The starting design is a 122-residue nanobody with no settled place on its target, the TATA-box binding protein (TBP) of Candidatus Micrarchaeota: the model cannot say with confidence how the two fit together. Every structure and verdict here comes from calculation, with no binding measured.

Target sequence: MVKAKNPKKVSKSKPVAKESVKERGNSSLDNPKINIQNIVVSADLHATIDLYSLSKDVKAVDYEPEQFPGAIFRVPESKAIILFKNGKMICTGSKTEKEVKEVLDYVSKVVSKFVVSLN

Starting nanobody: QVQLQESGGGLVQAGGSLRLSCAASGNISNLIIYGWYRQAPGKERELVAGINIGGRAFYADSVKGRFTISRDNAKNTVYLQMNSLKPEDTAVYYCAVRALIRGPGGEVYDYWGQGTQVTVSS

This is the structural model for those sequences.
Amino acid sequence: MVKAKNPKKVSKSKPVAKESVKERGNSSLDNPKINIQNIVVSADLHATIDLYSLSKDVKAVDYEPEQFPGAIFRVPESKAIILFKNGKMICTGSKTEKEVKEVLDYVSKVVSKFVVSLN
Amino acid sequence: QVQLQESGGGLVQAGGSLRLSCAASGNISNLIIYGWYRQAPGKERELVAGINIGGRAFYADSVKGRFTISRDNAKNTVYLQMNSLKPEDTAVYYCAVRALIRGPGGEVYDYWGQGTQVTVSS
């Protein structure tokens, strides 16, 4: 049997950032001011999540599967995460990359306690 | 960087037991899930059992009631107790751990052990 050691340096859960901001040109007179108002990020935990238990144990989470198949994770400062049973999630309302990282780190740690399978 | 050291595999008769161990070392502060996978010849690697840092365990249906995953937080070691072993449990067993690695979108990254052979004879 050939030894299969596969230290994956690349995550099976690769968040996909979606950003609409264009790079500014090199002339200040020709460059419009750009303010990022909302960053939408798609991320994937590559895990199956017990959304029912999550919503019962975490007060900030709403889950009504008859209305919408995802759980809605309310986060302060007008941020929200939509989380699906298959571990896919959408993070909205962040204005900086740092905020995106912080929100996803927090939510991923909370959600990891409700993982019931790894995909 | 995380390193995993697996042990406890071997040859055992059907109905017997084995206990696998996996010790994690290195930068372990961001580990969020420990798991055991297995791969039999000609088959895809499959999850056997996992346990999160809160202690909640989960299992593949094929091993429920026979296998138990547990973790010793002080030693950063996860165990898989395998009882009532069957020939179809024969596989290379891999320890894997999931770390939360910070990136633009809060990336997760899996580290894998080298694998340990478990052979169950009829």

Residues are numbered sequentially along each chain, rather than by an antibody scheme. All replacements are in the binder, and each design is built on and compared with the current lead, initially the starting nanobody.

## Design 1: Leu100Ile

Q: What happens when Leu100Ile moves a side-chain branch closer to the backbone in CDR3, the third binding loop?

A: Predicted binding is about the same, and the current lead stays. Both residues are hydrophobic and equal in size, but neither version is placed reliably enough to compare contacts.

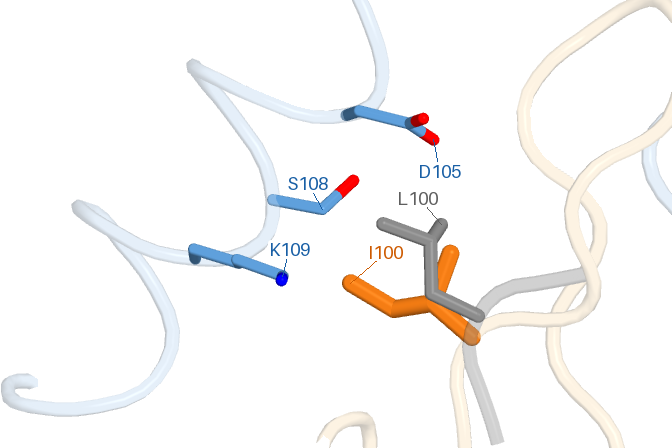
Leu100Ile with target Asp105, Ser108 and Lys109; the old side chain is gray, the new one orange and the target's residues blue. Only one of the repeated predictions is pictured each time, with dashes for its possible hydrogen bonds; the text goes by what most predictions agree on, which may be fewer bonds.

## Design 2: Arg56Phe + Gly105Thr

Q: How does Arg56Phe + Gly105Thr fare?

A: The pair is disfavored by the calculation. CDR2 trades a positive charge for an aromatic ring, while CDR3 loses a flexible glycine. With no dependable pose and both changes made together, neither can be singled out.

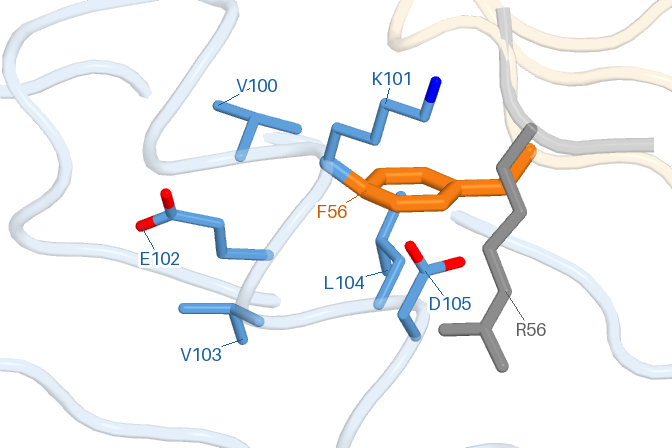
Arg56Phe beside target residues Val100 through Asp105, with the old binder overlaid on the new pose.

## Design 3: Glu107Gly

Q: What does Glu107Gly do in CDR3?

A: It is predicted to diminish binding. Glycine removes a negative charge and loosens the backbone, but the docking is too uncertain to show which matters.

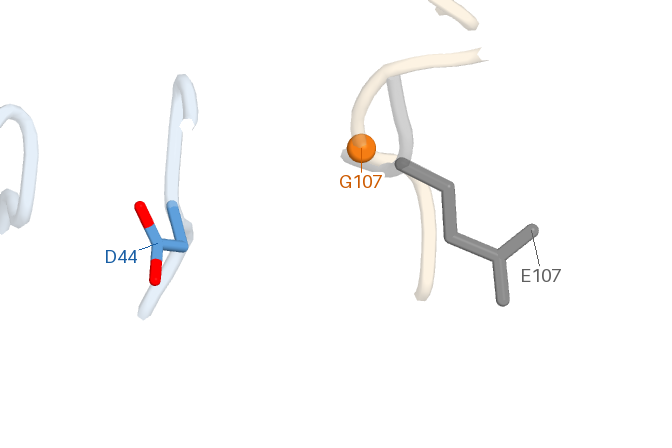
Glu107Gly and target Asp44, with the old binder overlaid on the new pose.

## Design 4: Arg56Ser

Q: What if Arg56Ser puts a small polar residue in CDR2?

A: This design is less likely to bind, by the model. Serine lacks arginine's reach and charge, though there are no trustworthy contacts to explain the result.

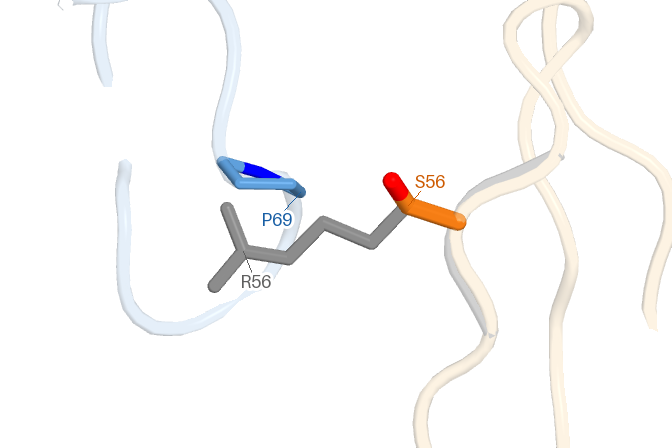
Arg56Ser and target Pro69, with the two binders superimposed.

## Design 5: Asn52Thr

Q: How does CDR2 respond to Asn52Thr?

A: The calculation disfavors it. An amide gives way to a branched side chain bearing a hydroxyl, changing the hydrogen bonds on offer. Any partners on the target remain unresolved.

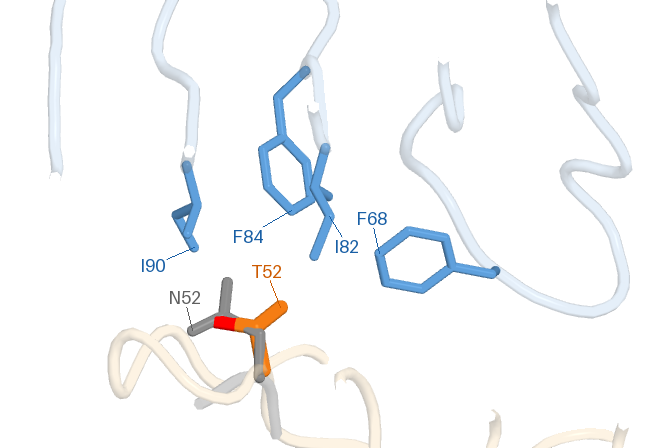
Asn52Thr in an overlay with target Phe68, Ile82, Phe84 and Ile90.

## Design 6: Phe58Tyr

Q: Phe58Tyr adds a hydroxyl to a CDR2 ring. What follows?

A: Binding is predicted to diminish. A hydroxyl can be costly to bury, but without a reliable placement that explanation is only a guess.

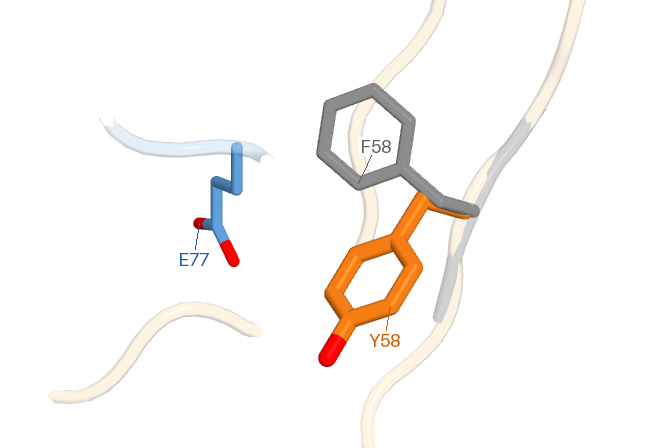
Phe58Tyr and target Glu77, with the two binders superimposed.

## Design 7: Leu31Phe + Glu107Gly

Q: What comes of Leu31Phe + Glu107Gly, pairing a larger CDR1 side chain with the CDR3 glycine?

A: By the model, the combination is less likely to bind. Glu107Gly is also disfavored alone, so this says little about phenylalanine, and the pose is still uncertain.

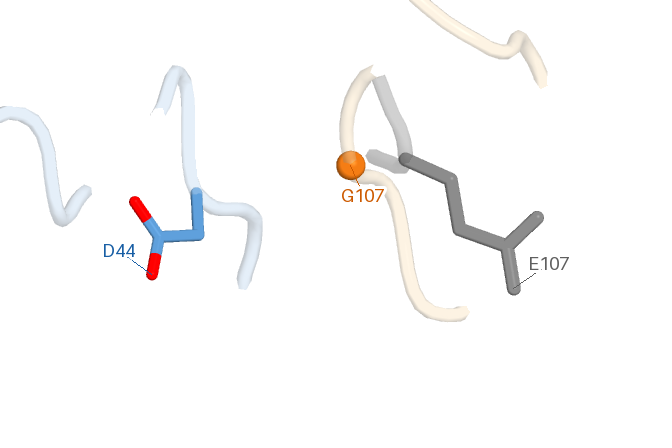
The Glu107Gly replacement of this pair, in an overlay with target Asp44.

## Design 8: Arg56Phe

Q: What does Arg56Phe do by itself?

A: It is disfavored by the calculation. Both a small polar residue and a large hydrophobic one now fall short of this CDR2 arginine. Its charge or reach may matter, although no dependable contacts confirm that.

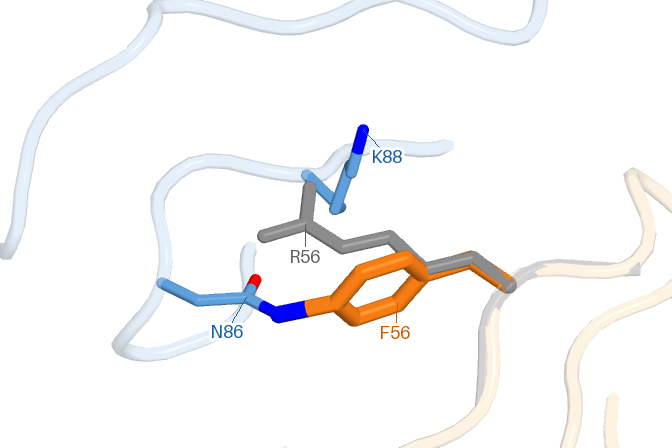
Arg56Phe in an overlay with target Asn86 and Lys88.

## Design 9: Ile33Leu + Arg98Lys

Q: How does the conservative pair Ile33Leu + Arg98Lys compare?

A: It is predicted to diminish binding, leaving the starting nanobody as the current lead. The CDR1 position stays hydrophobic and the CDR3 position stays positive, so shape may count. The unresolved interface cannot tell us where.

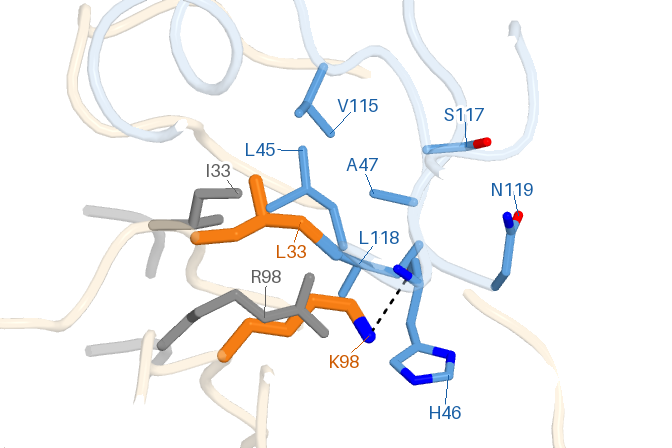
Ile33Leu + Arg98Lys with target residues including Leu45, His46, Val115 and Leu118.

## Design 10: Pro104Tyr

Q: What is the effect of Pro104Tyr in CDR3?

A: It is predicted to boost binding greatly, and this design becomes the current lead. The nanobody now has a credible pose, yet its Tyr104 only grazes target Lys101, too little to explain the gain. Proline restricts the backbone, so removing it may let the loop adopt a shape that fits.

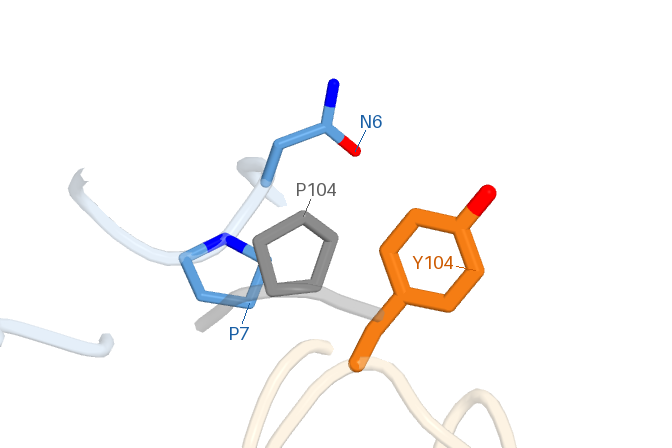
Pro104Tyr in an overlay with target Asn6 and Pro7.

## Design 11: Arg102Val

Q: What happens when Arg102Val places a short hydrophobic side chain in CDR3?

A: The calculation disfavors it, so arginine stays. Binder Arg102 has no persistent target contact, whereas valine rests against target Lys101 and Leu104. However, the pose shifts, and the backbones of binder Gly105 and Gly106 lose their hydrogen bonds to target Asp105. Those losses plausibly outweigh the new packing.

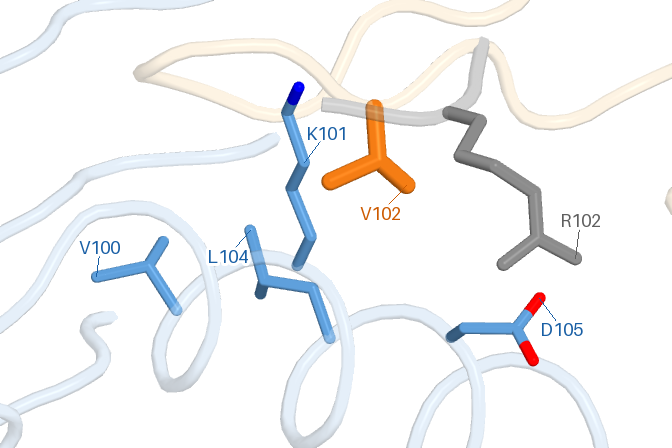
Arg102Val in an overlay with target Val100, Lys101, Leu104 and Asp105.

## Design 12: Ile33Ala

Q: What does trimming a CDR1 side chain with Ile33Ala do?

A: The design is more likely to bind, by the model, and takes over as the current lead. Isoleucine lies against target Val115 and Leu118, while alanine keeps only Leu118. The nanobody shifts, and its Arg98 now meets target Leu118 and hydrogen-bonds to the backbone of target Asn119.

In exchange, binder Ser29 loses a backbone hydrogen bond to target Lys109, and binder Ile32 and Arg56 stop packing against target Ser112 and Asp50, respectively. The smaller residue may allow a better overall seating.

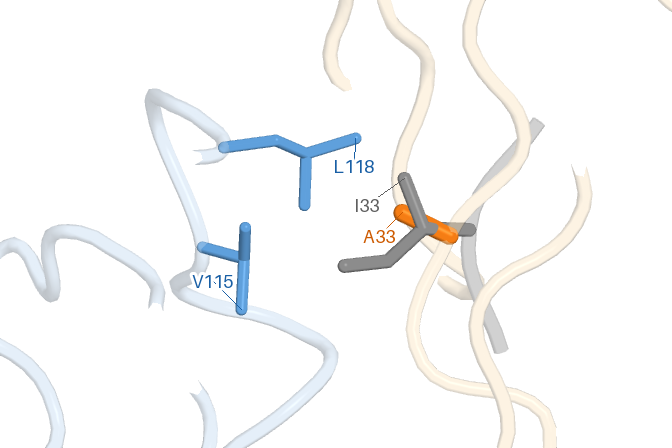
Ile33Ala with target Val115 and Leu118.

## Design 13: Tyr104Gly

Q: What if Tyr104Gly removes this CDR3 side chain altogether?

A: Predicted binding is essentially unchanged, and the current lead keeps its tyrosine. The ring sits against target Glu97, while glycine makes no lasting contact. That packing appears dispensable, supporting the idea that the earlier gain comes from losing proline.

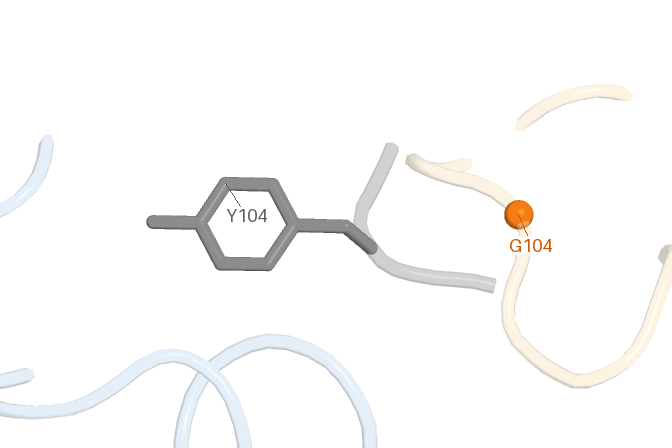
Tyr104Gly in an overlay, with no target residue near enough to draw.

## Design 14: Ile53Thr + Gly106Pro

Q: How does Ile53Thr + Gly106Pro, spanning CDR2 and CDR3, turn out?

A: The pair is strongly favored by the calculation and joins the current lead. Binder Ile53 leans on target Lys109, Ser112 and Lys113. Threonine stays against Ser112 and hydrogen-bonds to its side chain and to the backbones of Ser112 and Lys113. Its own backbone also bonds with that of Ser112. A hydroxyl seems well suited to this polar patch.

Binder Gly106 only brushes target Ala43, Asp44 and Leu104, whereas proline nestles against Val41, Ala43 and Leu104, perhaps also steadying the loop. Elsewhere, binder Asn30 gains a hydrogen bond to target Ser108, binder Asn52 meets target Val115, and binder Arg98 bonds to the backbone of target Leu45. Neither replacement is tested alone, so the credit cannot be divided.

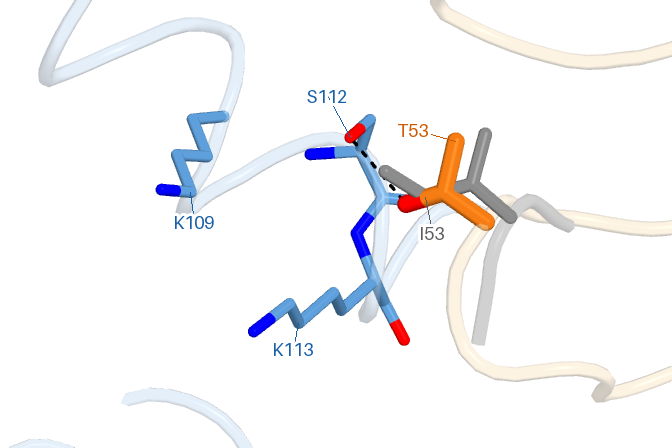
Ile53Thr with target Lys109, Ser112 and Lys113.

## Design 15: Gly54Trp

Q: What does Gly54Trp do in CDR2?

A: It is predicted to diminish binding sharply, so glycine stays. Binder Gly54 lightly touches target Ser112 and Lys113, and with tryptophan the model can no longer place the nanobody reliably. There may be no room for the large ring, or the loop may need glycine's backbone freedom.

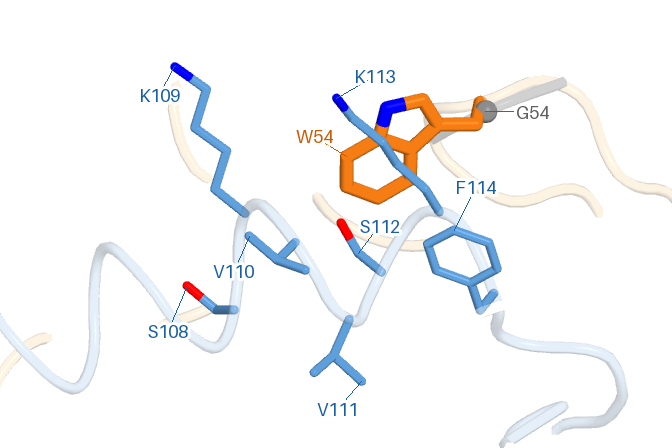
Gly54Trp in an overlay with target residues Ser108 through Phe114.

## What the predictions favor

The best overall is design 14, carrying Ile33Ala + Ile53Thr + Pro104Tyr + Gly106Pro. By the model, it is far more likely to bind than the starting nanobody, and its interface is confidently predicted.

Final sequence: QVQLQESGGGLVQAGGSLRLSCAASGNISNLIAYGWYRQAPGKERELVAGINTGGRAFYADSVKGRFTISRDNAKNTVYLQMNSLKPEDTAVYYCAVRALIRGYGPEVYDYWGQGTQVTVSS

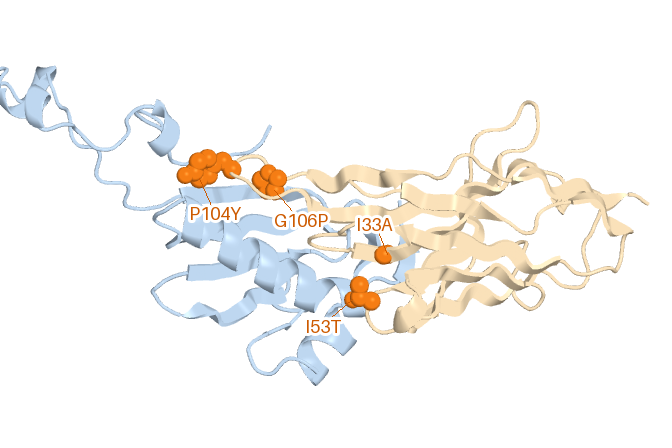
The final complex, with the target pale blue, the binder pale orange and side chains that differ from the start as orange spheres.

The predictions favor a binder that covers two largely hydrophobic areas. Around target Val115 to Leu118, binder Phe58 lays its ring along the strand, while Ala33 and framework Leu47 meet Leu118. At the other area, binder Pro106 covers target Val41, Ala43 and Leu104, with binder Leu100 also on Leu104 and binder Val108 against target Leu45 and His46.

Polar groups complete the fit. Binder Thr53 and Asn52 hydrogen-bond along target Ser112, Lys113 and Val115, and binder Asn30 bonds to target Asp105 and Ser108. Binder Arg56 and Arg102 form salt bridges with target Asp50 and Asp105, respectively, while binder Arg98 reaches the backbone of target Leu45 and His46. These roles are read from the final model, and many are not tested individually.

On the binder, the calculations favor a small residue at 33, threonine at 53 together with proline at 106, and keeping the arginines at 56 and 102. Position 104 accepts tyrosine or glycine. They argue against proline at 104, a bulky ring at 54, and local packing gained at the expense of the loop's hydrogen bonds.